Researcher: The site on UPF0122 protein MCORR_v1c00630, from Entomoplasmataceae, is mostly helical and mixes leucines with lysines and aspartates. How does a nanobody cover greasy side chains while accommodating the charges beside them?

The target is: MMKNRVEKNIEISKLFDCYKNLLTDKQVEYFELYFAEDLSFQEIADEKSISKTAVHDAINKIINILKDLESKLKLSEKKEKINLLLNQYESDNSKINEILQKIKEIN

The starting nanobody is: QLQLVESGGGLVQAGGSMRLSCAASGSISDNVYGWHRQAPGKQRELVAAIKNEGPYYDDSVKGRFTISRDNTKNTVYLQMNSLKVEDTAVYYCARIDGVRGNKAYWGQGTQVTVSS

The two are predicted to dock like this:
């Protein structure tokens, strides 16, 4: 089954959250314009005064870097496994949930 | 308090080799360490990264650079071989805290100059 754009954006955004400090400021800006602000390639090209093809190539390079980083370092996979474990321990006790939330913040 | 101290930079002829070291003031287990570089007039860019699992390399350095770590010395290394003039830059060691990558710690940098 083909994934739709929303599903692909969620997946790649999880990688971005893990690795954005390893990207250049320019790469972070391009990612945010396309994936967070939902600008089209043409809208980004107009804003940056470059060709639509240059935008396409920049975005694809960022996606490939994020995927390659995850294939080697596995930060997103490990974060998801930890979050699943933390979710299993949710409780009616508000203090326990506060502790779980603090652990999620450092995860 | 985490401290990162780079060493090993200097002047080297093209085709030569150099090893950079990054000494951490605490354990380096379970964290991502990276080497970044900033050439004159360019943005700081990631060169290599390592965790417990296999390393990542930027395409421009694959096959020439090797990142490694020694947990007993709390030190991360960058072995640079077949150096090119284009490798001239200030090299920074960095640690990424947390799985989200929302905080980074940087060393002061060490200059690498590759002469033709």
């Amino acid at each position: 089954m083909m994934k739709n754009r929303v599903e692909k954006n969620i997946e790649i955004s999880k990688l971005f959250d893990c690795y954005k400090n390893l990207l250049t400021d320019k790469q972070v800006e391009y990612f945010e314009l396309y994936f967070a602000e939902d600008l089209s390639f043409q809208e980004i090209a107009d804003e940056k005064s470059i060709s639509k093809t240059a935008v396409h190539d920049a975005i694809n390079k960022i996606i490939n870097i994020l995927k390659d980083l995850e294939s080697k370092l596995k930060l997103s996979e490990k974060k998801e496994k930890i979050n699943l474990l933390l979710n299993q321990y949710e409780s009616d006790n508000s203090k326990i949930n506060e502790i779980l939330q603090k652990i999620k913040e450092i995860n | 308090q985490l401290q990162l101290v780079e060493s090993g930079g200097g002047l080297v002829q093209a085709g030569g080799s150099m090893r950079l070291s990054c000494a951490a003031s605490g354990s380096i287990s379970d964290n991502v360490y990276g080497w970044h570089r900033q050439a004159p007039g360019k943005q700081r860019e990631l060169v290599a990264a390592i965790k417990n699992e296999g390393p990542y390399y930027d395409d421009s350095v694959k096959g020439r650079f090797t990142i490694s770590r020694d947990n007993t010395k709390n030190t991360v290394y960058l072995q640079m071989n077949s150096l090119k003039v284009e490798d001239t830059a200030v090299y920074y060691c960095a640690r990424i805290d947390g799985v989200r990558g929302n905080k980074a710690y940087w060393g002061q940098g060490t200059q690498v100059t590759v002469s033709s």

Modeller: The structures here are computed rather than measured, so every effect on binding is a prediction. Each replacement is made in the nanobody and judged against the working design, the best one so far.

Researcher: What does p.Val99Trp do in CDR3?

Modeller: It is predicted to weaken binding. Val99 rests against the target's Asn107, whereas the tryptophan variant cannot be placed reliably. Its double ring may be too bulky here.

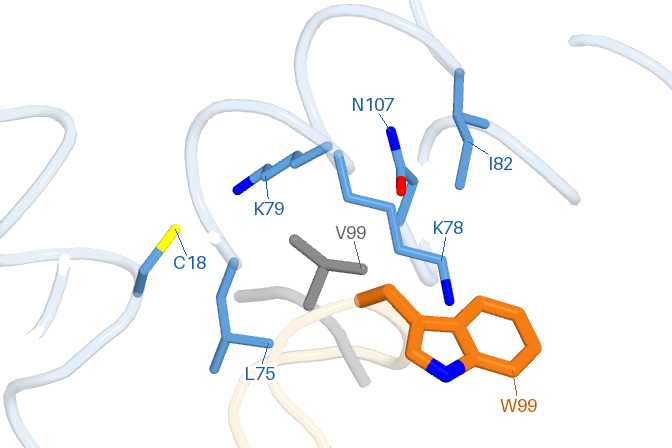
p.Val99Trp, with the old side chain gray, the new one orange and target residues, including Lys78 and Asn107, blue. Dashes in these pictures mark polar contacts in a single prediction; only those that persist from model to model count as bonds in the text.

Researcher: And p.Val99Tyr with p.Gly54Asn in CDR2?

Modeller: The pair is disfavored by the calculation. Gly54 lies at the fringe of target Lys72 and Leu73. Both positions gain bulk, but without a dependable structure or separate changes, neither can be blamed.

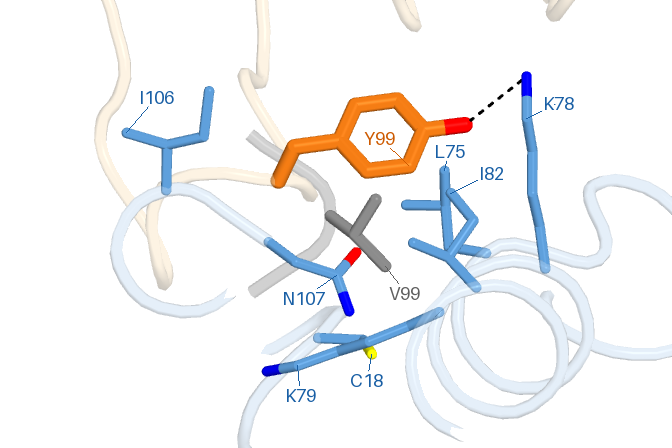
p.Val99Tyr with target residues including Lys78, Ile106 and Asn107.

Researcher: What about p.Lys51Ile in CDR2?

Modeller: It comes out behind in the prediction. Lys51 leans on target Leu75, close to the like charge of target Lys78. Removing that repulsion looks sensible, yet the binding mode becomes uncertain. Perhaps branched isoleucine cannot match lysine's flexible reach.

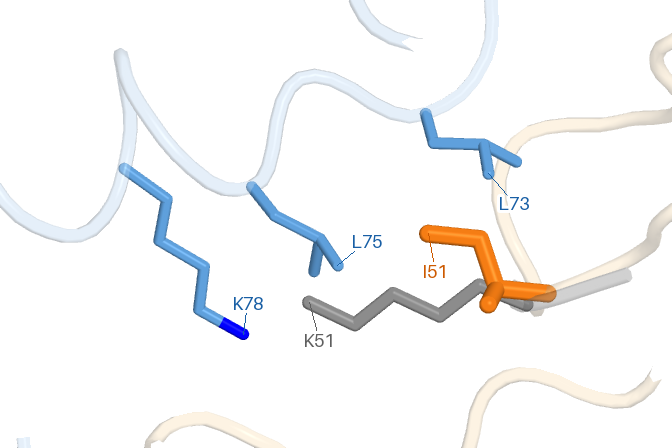
p.Lys51Ile with target Leu73, Leu75 and Lys78.

Researcher: How does p.Tyr56Ile fare in the same loop?

Modeller: It is predicted to destabilize the complex. Tyr56 lies across target Asp68, Leu69 and Lys72, and no clear arrangement emerges without it. A broad ring probably covers this helix face better than isoleucine can.

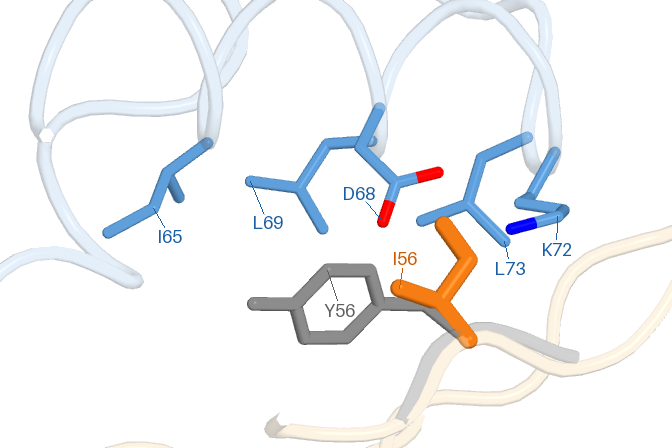
p.Tyr56Ile laid onto the earlier pose, with target Asp68, Leu69 and Lys72.

Researcher: Suppose p.Tyr56Ser is combined with p.Ile96Asn in CDR3?

Modeller: That is predicted to diminish binding. Serine removes the ring, while asparagine puts a polar amide where Ile96 meets target Asn21 and Leu22. Either could cost nonpolar packing, though the new contacts are unresolved.

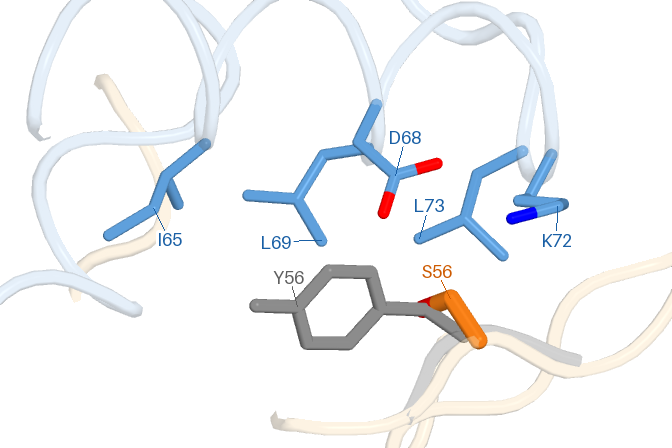
p.Tyr56Ser superimposed on the earlier pose, with target Asp68, Leu69 and Lys72.

Researcher: What of p.Ala49Gly and p.Glu53Asp, both in CDR2?

Modeller: The calculation disfavors them, so the start remains the working design. Ala49 grazes target Leu73, and Glu53 grazes Lys72 and Leu73. Both side chains shorten, but such faint contacts hardly explain why the variant finds no convincing fit.

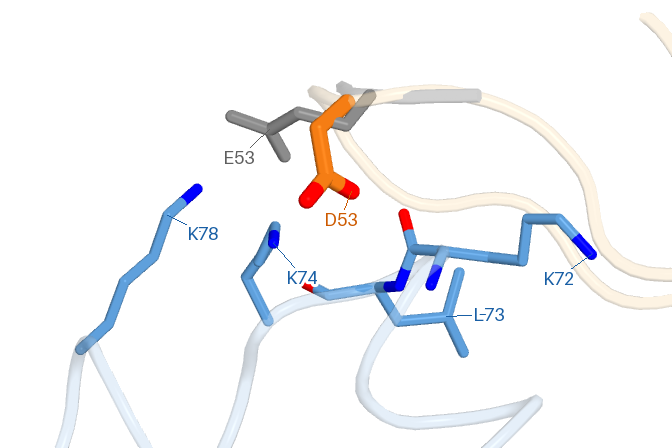
p.Glu53Asp laid onto the earlier pose, with target Lys72, Leu73 and Lys74.

Researcher: What happens with p.Ala104Met in CDR3?

Modeller: It is predicted to strengthen binding greatly, and it enters the working design. Alanine scarcely reaches target Asn21, whereas methionine settles against both Asn21 and Leu22. Its long, pliable side chain plausibly shields that leucine from water. Framework Gln43 also gains a hydrogen bond to the backbone of target Asp25.

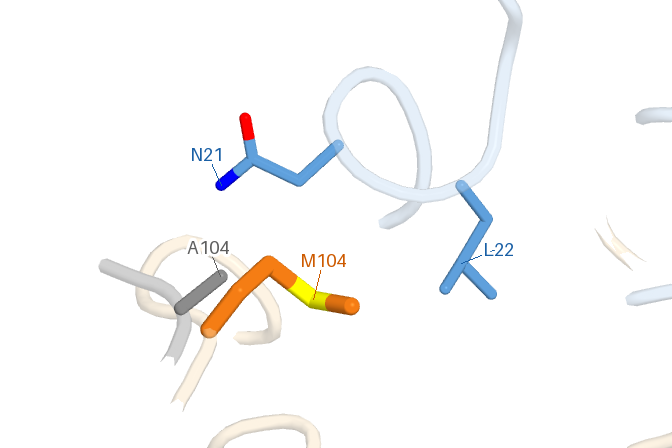
p.Ala104Met with target Asn21 and Leu22.

Researcher: On that background, how do p.Ile96Val and p.Asp97Val do?

Modeller: They come out far behind in the prediction. Ile96 sits against target Leu22, while Asp97 has no lasting target partner. The variant's placement is uncertain; trimming the isoleucine may loosen packing, or losing the aspartate may reshape CDR3.

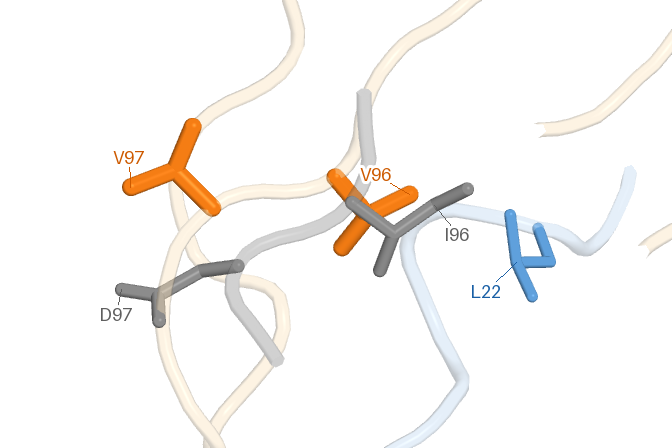
p.Ile96Val and p.Asp97Val with target Leu22.

Researcher: And p.Gly101Trp, further along CDR3?

Modeller: Predicted binding is essentially unchanged, so glycine stays. Gly101 only brushes target Cys18 and Asn21, while tryptophan presses on Asp17, Cys18 and Lys79. Binder Val99 picks up target Ile106, but Arg100 leaves target Asn107. Covering more surface need not bring a net gain.

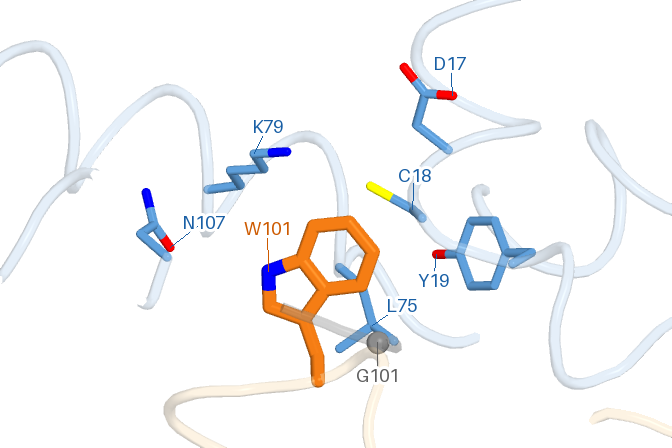
p.Gly101Trp with target residues including Asp17, Cys18 and Lys79.

Researcher: What does p.Tyr56Leu give?

Modeller: It is predicted to weaken binding sharply. With the ring gone from target Asp68, Leu69 and Lys72, the complex is again poorly defined. Both leucine and isoleucine fall short, suggesting that hydrophobicity alone cannot substitute for tyrosine's shape or hydroxyl.

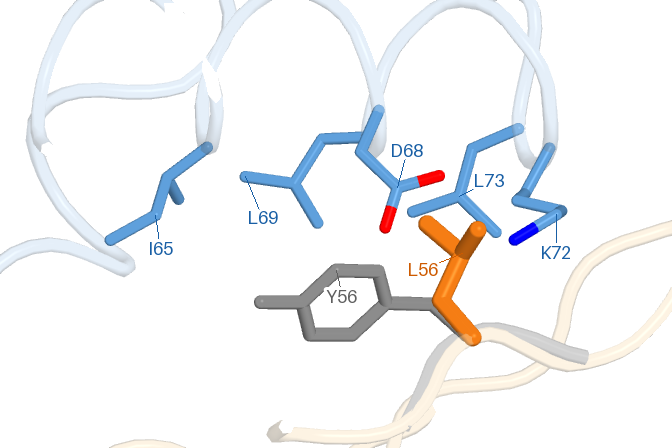
p.Tyr56Leu overlaid on the earlier pose, with target Asp68, Leu69 and Lys72.

Researcher: How about p.Gly98Gln in CDR3?

Modeller: It comes out level in the prediction and is not kept. Glutamine reaches target Leu75, where glycine has no steady contact. Binder Ala49 meets target Leu73, and Gly101 and Asn102 hydrogen-bond to the target backbone at Ile106 and Cys18, respectively, while Arg100 loses target Asn107. The cost of taking polar groups out of water may offset the gains.

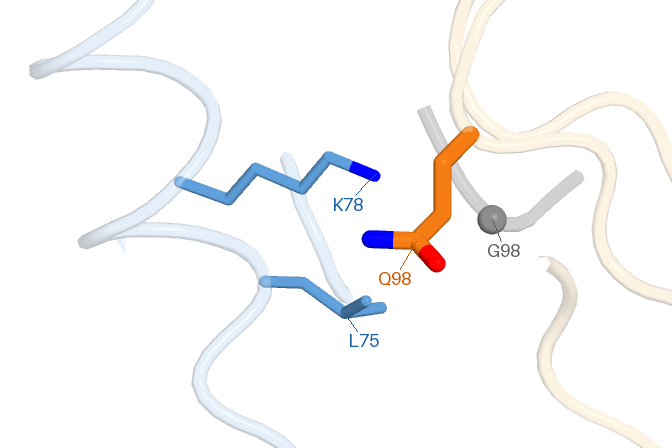
p.Gly98Gln with target Leu75 and Lys78.

Researcher: What follows from p.Pro55Ile in CDR2?

Modeller: It is favored by the calculation and joins Met104 in the working design. Either residue merely skims target Lys72, so local contacts do not explain this. Binder Val99 gains packing against target Lys78 and Asn107, possibly because replacing the rigid proline lets the nanobody sit differently.

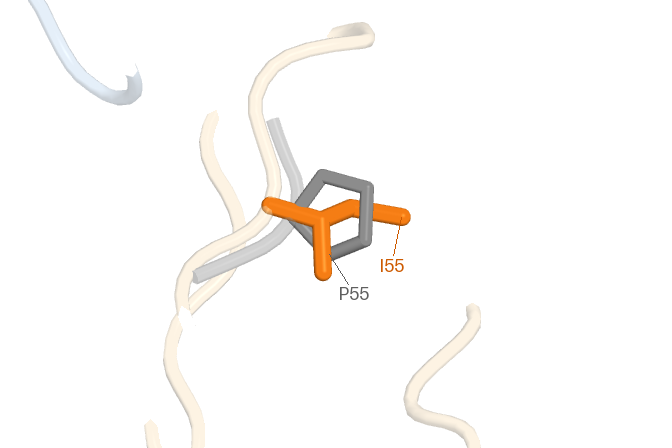
p.Pro55Ile, with no target residue near enough to be drawn.

Researcher: And p.Ile50Pro in that loop?

Modeller: It is predicted to destabilize the complex severely. Ile50 makes only glancing contact with target Leu73, yet the variant has no trustworthy placement. Proline restricts the backbone and lacks an amide hydrogen, so it may distort the support for CDR2.

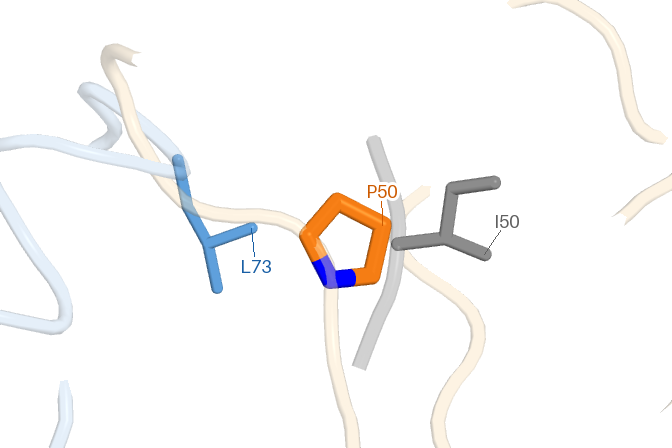
p.Ile50Pro laid onto the earlier pose, with target Leu73.

Researcher: What about p.Ile96Leu together with p.Gly98Val?

Modeller: They are predicted to boost binding, and both are carried forward. Leu96 keeps the contact with target Leu22, and Val98 adds a nonpolar one with target Leu75. Framework His36 also reaches Leu22, and binder Asn102 hydrogen-bonds to the backbone of target Asp17. Meanwhile Val99 lets go of target Lys78, and both Val99 and Arg100 leave target Asn107. Covering the leucines may outweigh those losses, but neither replacement can be credited alone.

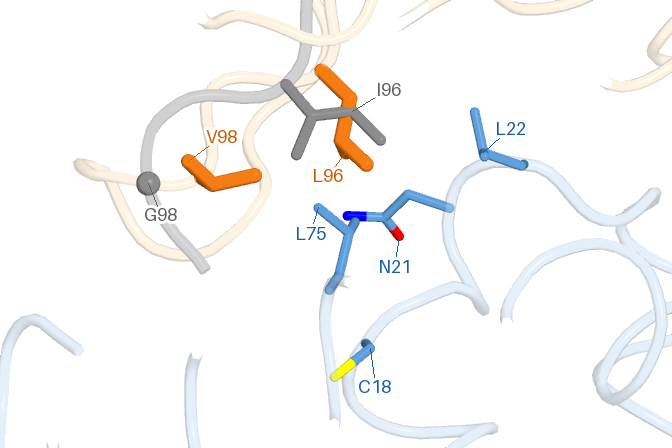
p.Ile96Leu and p.Gly98Val with target Cys18, Asn21, Leu22 and Leu75.

Researcher: How does p.Val32Phe in CDR1 do alongside p.Ile55Asp?

Modeller: This design comes out behind in the prediction. Val32 rests on target Leu75, whereas phenylalanine meets Leu22 and Leu73 instead; position 55 stays marginal. Binder Glu53 gains target Leu73 and Lys74, but Lys51, Tyr56 and Leu96 lose target Leu75, Lys72 and Leu22, respectively. The ring may crowd its neighbors, although the aspartate could also contribute.

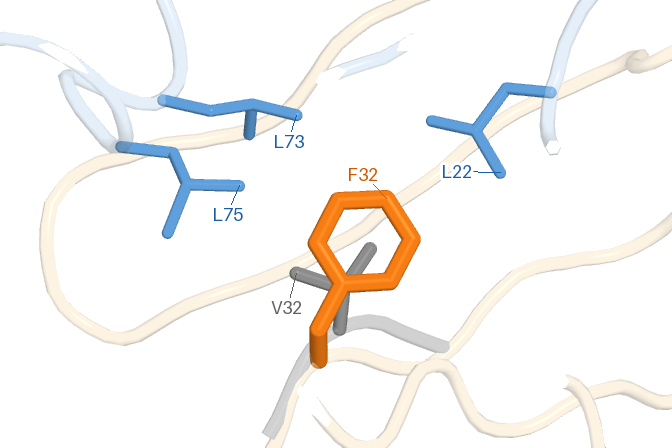
p.Val32Phe with target Leu22, Leu73 and Leu75.

Researcher: What does p.Val99Tyr do by itself?

Modeller: It leaves predicted binding about the same and is not adopted. Val99 now only grazes target Ile106, while tyrosine hydrogen-bonds to target Lys78, perhaps just replacing bonds to water. The background has changed, so this does not settle the earlier pairing with p.Gly54Asn.

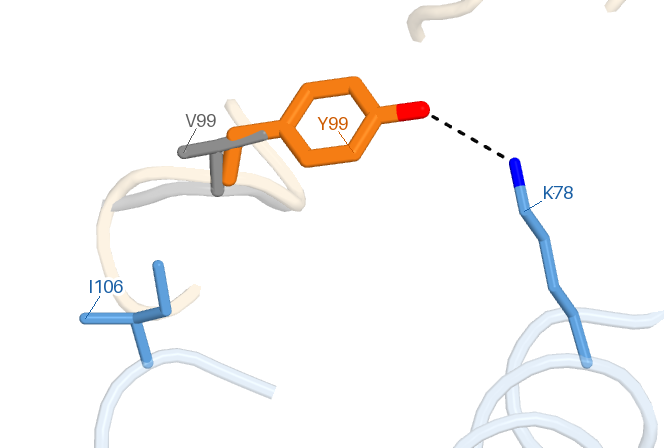
p.Val99Tyr with target Lys78 and Ile106.

Researcher: And p.Asp30Gly in CDR1?

Modeller: The calculation shows little difference, and aspartate stays. Asp30 forms a salt bridge with target Lys78, while glycine has no regular partner. Water may compete well enough that this ion pair adds little.

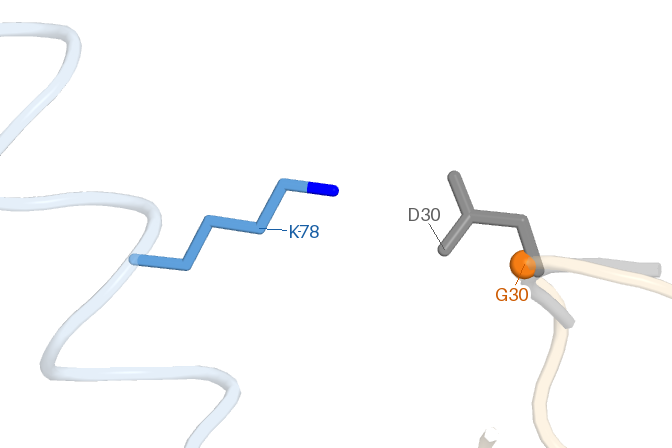
p.Asp30Gly with target Lys78.

Researcher: Which design ranks highest overall?

Modeller: The one carrying p.Pro55Ile, p.Ile96Leu, p.Gly98Val and p.Ala104Met, which comes out far ahead of the start and has a confidently predicted interface.

Its sequence is: QLQLVESGGGLVQAGGSMRLSCAASGSISDNVYGWHRQAPGKQRELVAAIKNEGIYYDDSVKGRFTISRDNTKNTVYLQMNSLKVEDTAVYYCARLDVVRGNKMYWGQGTQVTVSS

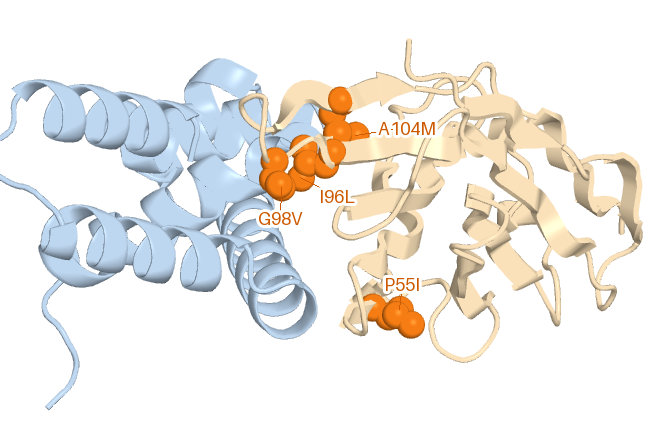
The whole final complex, with the target pale blue, the binder pale orange and side chains that differ from the start as orange spheres.

Researcher: So what does this target want from a binder?

Modeller: The predictions favor nonpolar cover for its leucines. Binder Met104 and Leu96, with framework His36 and Leu46, gather around target Leu22, and the long side chain at 104 gives the largest predicted gain. Val32, Val98 and Lys51 cover target Leu75, while position 56 prefers tyrosine against target Asp68, Leu69 and Lys72. Isoleucine is favored over proline at 55, apparently indirectly.

Polar contacts complete the modelled interface: binder Lys62 pairs with target Asp68, Gln43 bonds to the target backbone at Asp25 and Lys26, and Asn102 does so at Asp17 and Cys18.

The predictions argue against aliphatic substitutes for Tyr56, proline at 50, isoleucine at 51 and tryptophan at 99. They give little reward for bulk at 101 or for polar bonds to target Lys78, and favor fitting side chains around the leucines while preserving the neighboring packing.